A lone tryptophan sits on the first helix of our target, the chemotaxis protein CheA (possibly just one domain of it). Around it lies a patch of greasy and acidic side chains, drawn from several helices and flanked by the end of the chain. The binder is a 116-residue nanobody, numbered sequentially rather than by an antibody scheme. Every structure and every effect on binding here is a computer's prediction, not a measurement.

The target: MRFSEWEKDIFREASNIAISHGITSLSQMLGEPIEMEVPEVYMIKRAEFLKTLAENGISKSFVVMFNITEGLNGLAILQFPQKSATALAAVLMGMDPSQIEELDEMGKSAIMEVGNILISVYTDILSTLIGESVSLTPPIPASTLYDVEKELASGDLKDIENVVMFKNKFKKTELGIESYFYLVPTQASLEKIISRLEKEVKEG

The starting nanobody: EVQLVESGGGLVQAGGSLGLSCSASGLNLGLYKNGWYRQAPGKQREFVARISFRGRITYADTVKGRFTISRDNAKNTVYLQMNSLKPEDTAVYYCSSKFFGAPPYWGQGTLVTVSS

In the starting model, the binder's CDR1 lies along that first helix, with L31 against the target's W6, D9, I10 and E13, and Y32 hydrogen-bonded to E13. CDR2 reaches the target's W6, V201 and terminal G204. CDR3 sets F99 and F100 against the target's I10, T128 and L129, while G101 makes a backbone hydrogen bond to T128. Each mutant is built on the best design so far, the incumbent, and judged against it.

The F53L/R56A/F100W mutant should bind the target less avidly than the starting design. Before the edits, F53 rests on the target's W6 and V201, R56 grazes the tail, and F100 nestles among its I10, L129 and L197. Afterward the model cannot place the binder reliably. Tryptophan may be too bulky there, but the three edits can't be separated.

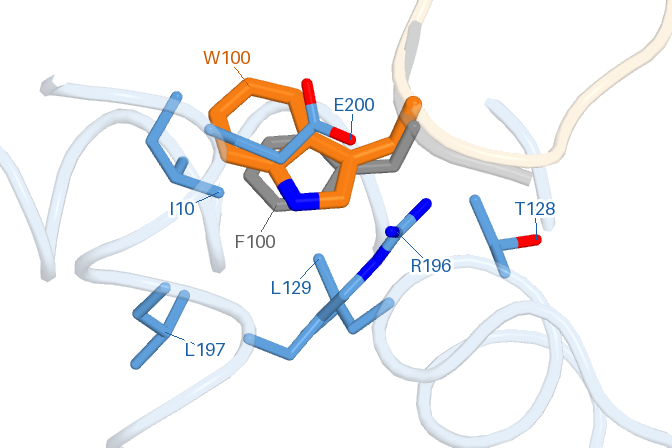
F100W beside the target's I10, T128, L129 and L197, with the old side chain gray, the new one orange and target residues blue. The close-ups each come from a single predicted structure, whose polar contacts are dashed; the text counts only contacts that most of the models share.

For the binder carrying L31K/S52R/F100V, predicted association is strongly disfavored relative to the incumbent, and again no dependable pose emerges. Lysine puts a charge where leucine covered the target's W6 and I10, arginine replaces a small serine beside its G204, and valine shortens the reach of position 100. Any of these could hurt.

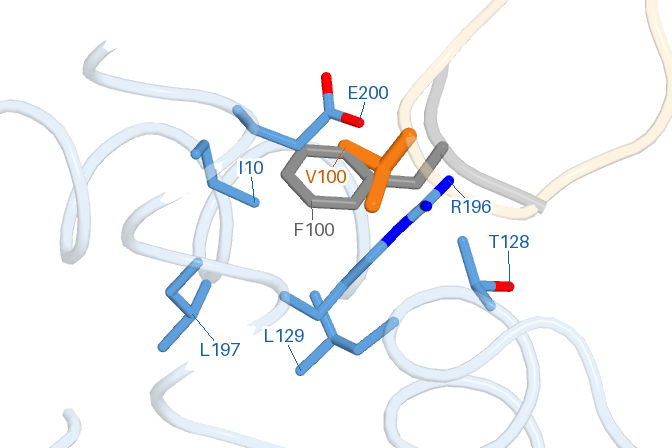
F100V with the target's I10, L129, R196 and L197.

With G30K in place, the binder is expected to bind about the same. The glycine has no steady contact, and the lysine only brushes the target's D9. A salt bridge appears between the binder's K33 and the target's E200, but it isn't enough to displace the starting design.

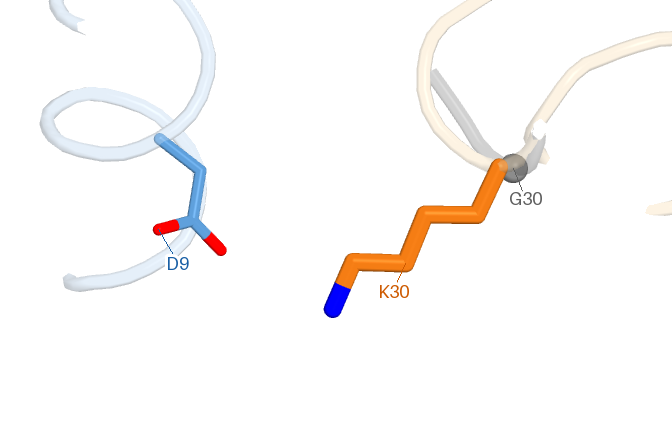
G30K near the target's D9.

The F53P mutant should bind more avidly than the incumbent, and takes its place. Proline touches the same target residues as phenylalanine, W6 and V201. The gains lie elsewhere: the binder's K33 leans on the target's E200 and forms a salt bridge with it, and the backbone of its N28 hydrogen-bonds to the target's E13. Perhaps a compact ring that stiffens CDR2 lets the neighboring loops settle.

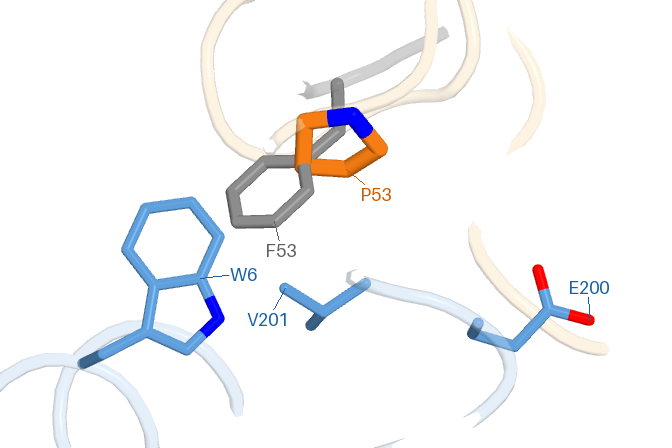
F53P with the target's W6, E200 and V201.

With F100M, modelled association is disfavored relative to the new incumbent. Methionine keeps most of phenylalanine's partners but loses the target's L197. The binder's P53 and R54 also give up contacts with the target's V201. A flexible chain seems to fill this hollow less well than a flat ring.

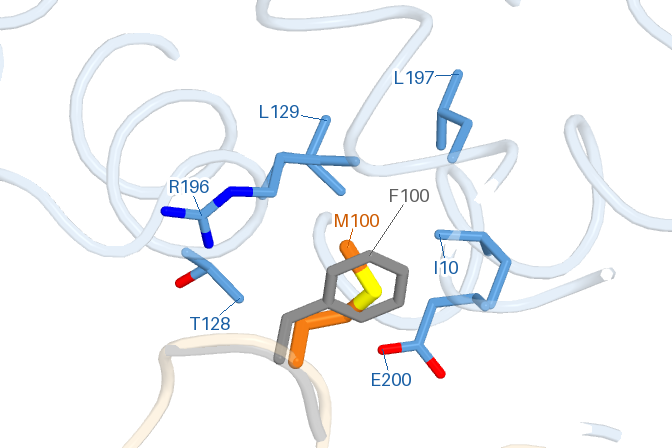
F100M among the target's I10, L129, L197 and E200.

With F100H in place, the binder is predicted to bind far worse, and the model finds no trustworthy arrangement. Histidine is a flat ring too, but smaller and polar, which probably makes it a poor partner for the target's I10, L129 and L197.

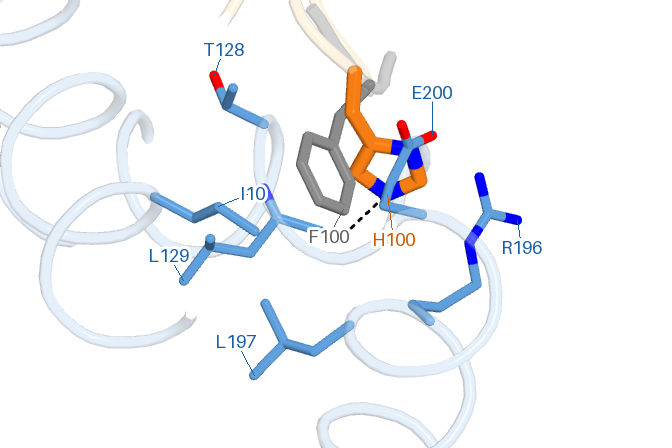
F100H with the target's I10, T128, L129 and L197.

The G30V mutant should bind much as the incumbent does. Valine turns a glancing touch on the target's W6 into real contact, while the binder's N28 loses its hydrogen bond to the target's E13. Extra grease at this edge brings no evident net gain, so the glycine stays.

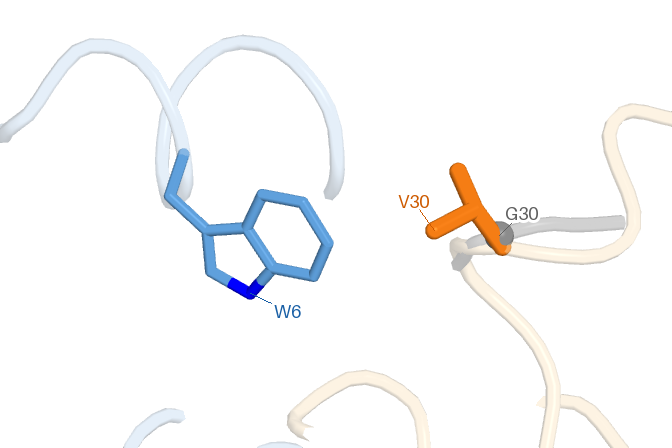
G30V next to the target's W6.

For the binder carrying F99L, computed association is heavily disfavored. F99 spans the target's I10, E13, A14 and I17 on one helix and T128 and L129 on another. With leucine, the model can no longer settle on a pose. Hydrophobicity alone seems insufficient, and bridging the two helices may take the ring's breadth.

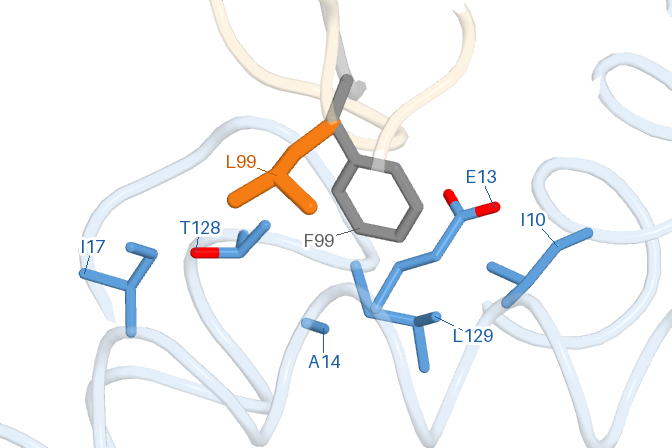
F99L with the target's I10, E13, A14, I17, T128 and L129.

With R56G in place, the binder is predicted to bind better, and this mutant becomes the incumbent. Arginine lies against the target's E203 and G204, whereas glycine hardly meets the tail. Its neighbors step in: the binder's S52 and T58 hydrogen-bond to the target's backbone at K202 and G204, respectively, although N28 loses its bond to E13. Removing a long side chain may let the tail lie closer to CDR2.

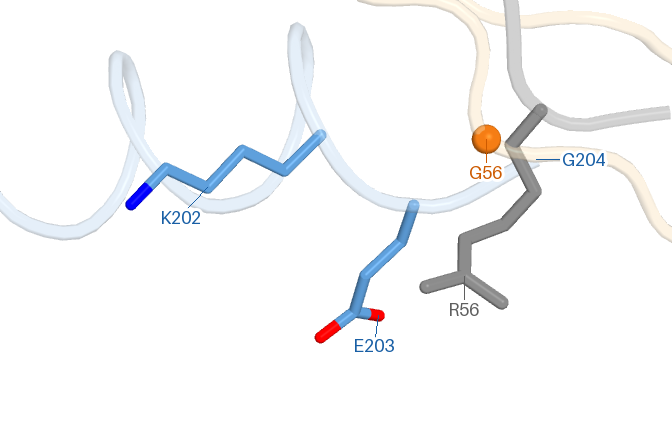
R56G beside the target's K202, E203 and G204.

The G30F/Y32F/F100L mutant should bind far less avidly than the incumbent, and it yields no reliable pose. Y32F removes the hydroxyl suited to bonding with the target's E13, F100L takes the ring away from its I10, L129 and L197, and G30F adds bulk where there was no steady contact. The result fits the earlier trouble at position 100, without singling it out.

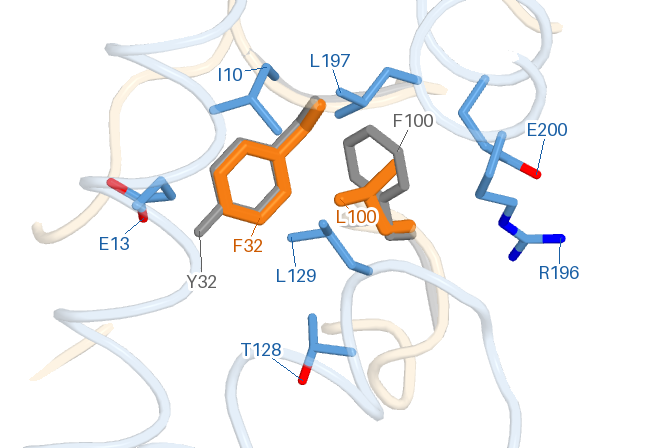
F100L and Y32F with the target's I10, E13, L129 and L197.

With G101F, predicted association is on par with the incumbent. The backbone hydrogen bond to the target's T128 survives, and the new ring adds contacts from T128 through G131 and with E200. Meanwhile the binder's T58 stops resting on the target's G204. More contact is not automatically better, and the edit is left behind.

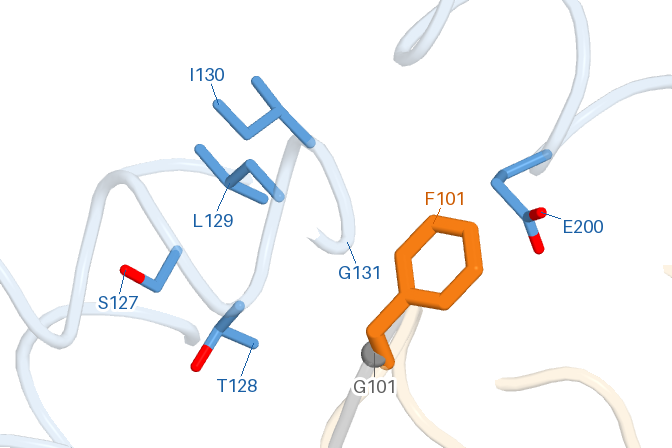
G101F against the target's T128, L129, I130, G131 and E200.

With G30K/R54K/I57T in place, the binder is expected to bind better, and all three edits carry forward. R54 sits close to the like charge of the target's K202. Lysine, though also positive, no longer shows that close approach, keeps the backbone bond to the target's V201 and reaches W6. K30 skims the target's W6 and D9, and position 57 only grazes G204 before and after. Elsewhere the binder's S52 nestles against the target's K202 and E203, while its L31 lets go of I10 and its R50 loses a bond to G204. R54K is a tempting explanation, but no mutant tests it alone.

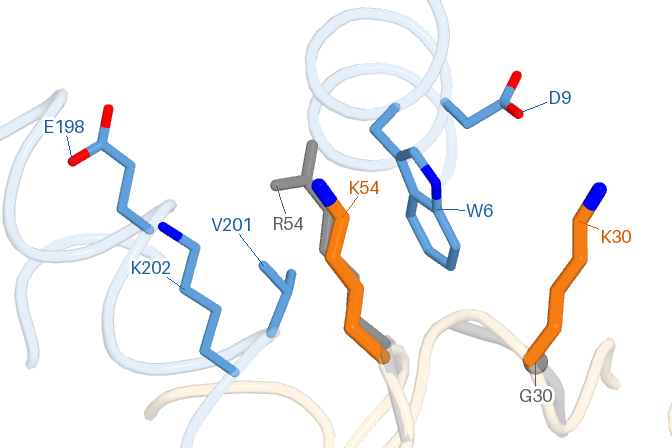
R54K and G30K with the target's W6, D9, V201 and K202.

The N28T mutant should bind just as the incumbent does. Neither asparagine nor threonine holds a steady contact with the target here, so there is little to gain or lose, and N28 stays.

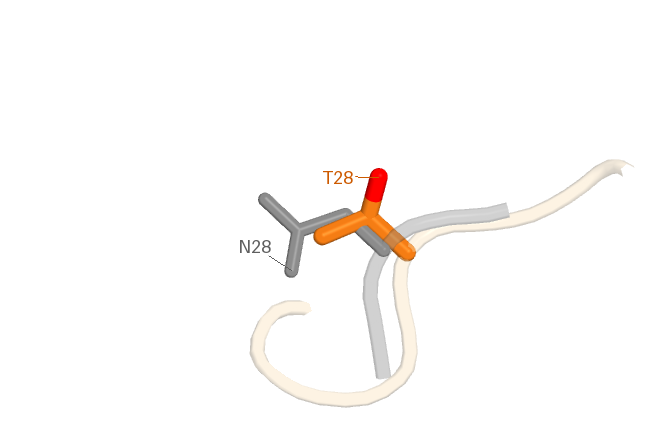
N28T, with no target residue close enough to draw.

For the binder carrying S52R, modelled association is disfavored. Serine hydrogen-bonds to the target's backbone at V201 and K202. Arginine lies along K202 through G204 but makes neither bond. The binder's K54 and K33 also lose their hydrogen bonds to the target's backbone at V201 and E203, though N28 regains its bond to E13. The long side chain probably pries the tail out of position.

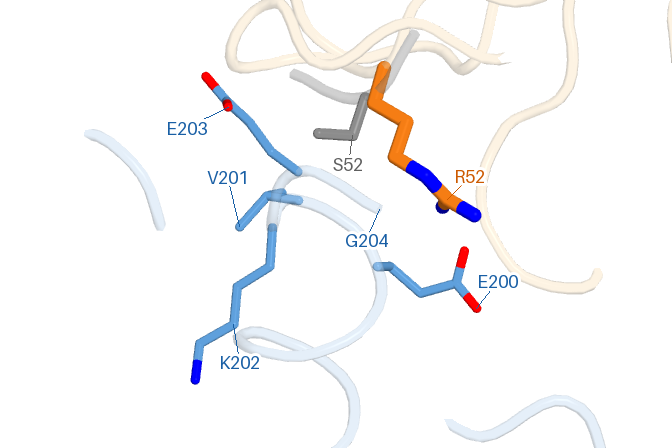
S52R with the target's V201, K202, E203 and G204.

With N28T/K33R/G101F in place, the binder is predicted to bind worse. T28 has no steady contact. R33 reproduces lysine's salt bridge to the target's E200 and its bond to E203, and F101 keeps the backbone bond to T128 while touching I130, G131 and R196. The contacts don't explain the drop. N28T and G101F were each neutral alone, the latter on an earlier incumbent, so suspicion falls on K33R or the combination.

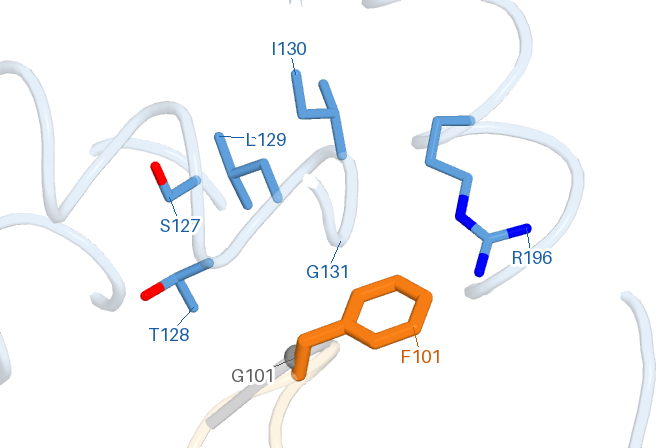
G101F with the target's T128, I130, G131 and R196.

The N28T/N34M/T58K mutant should bind about as avidly as the incumbent. Positions 28 and 34 make no steady contact before or after. K58 still touches the target's G204 but lacks threonine's hydrogen bond, while the binder's K30 gains a salt bridge to the target's D9. These changes may cancel, and the incumbent stays.

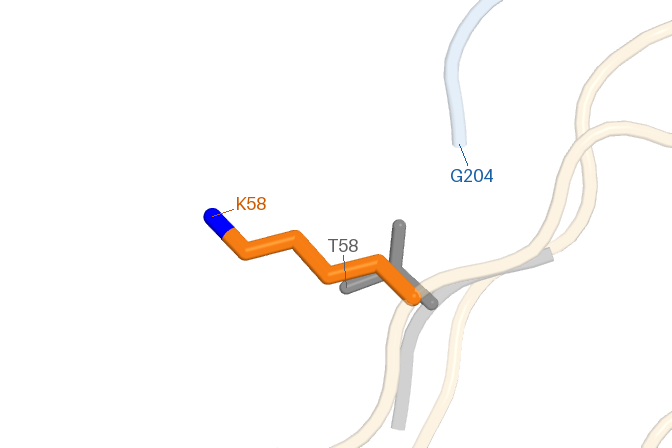
T58K beside the target's G204.

The best design overall is therefore G30K/F53P/R54K/R56G/I57T. It is predicted to bind far better than the start, with a confidently modelled interface.

Its sequence: EVQLVESGGGLVQAGGSLGLSCSASGLNLKLYKNGWYRQAPGKQREFVARISPKGGTTYADTVKGRFTISRDNAKNTVYLQMNSLKPEDTAVYYCSSKFFGAPPYWGQGTLVTVSS

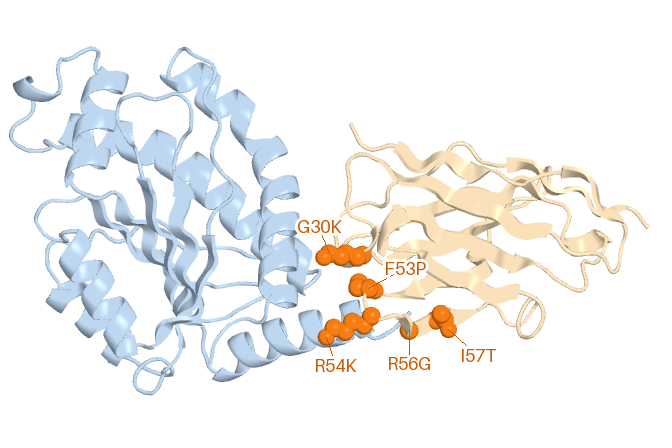
The final complex, with the target pale blue, the binder pale orange and side chains that differ from the start as orange spheres.

So what does this target want? The predictions favor phenylalanine at binder positions 99 and 100, covering the hydrophobic patch around the target's I10, I17, L129 and L197. Every mutant that replaces either one fares worse, so avoid aliphatic or polar stand-ins. Next door, position 101 bonds to the target's T128 through its backbone, and glycine suffices.

In CDR1, the favored design keeps L31 on the target's W6, Y32 hydrogen-bonded to E13 and K33 paired with E200, although none of these three is tested alone. Binder positions 28 and 30 look tolerant, with little to offer by themselves.

The predicted gains come chiefly with edits to CDR2, which holds the target's tail largely by its backbone. The models favor proline at 53 against the target's W6 and V201, glycine at 56, and a small hydrogen-bonding serine at 52. Lysine at 54 and threonine at 58 complete that grip, on less direct evidence. Avoid arginine at 52 and 56, where it seems to crowd the tail, and don't count on added bulk to help simply because it touches more of the target.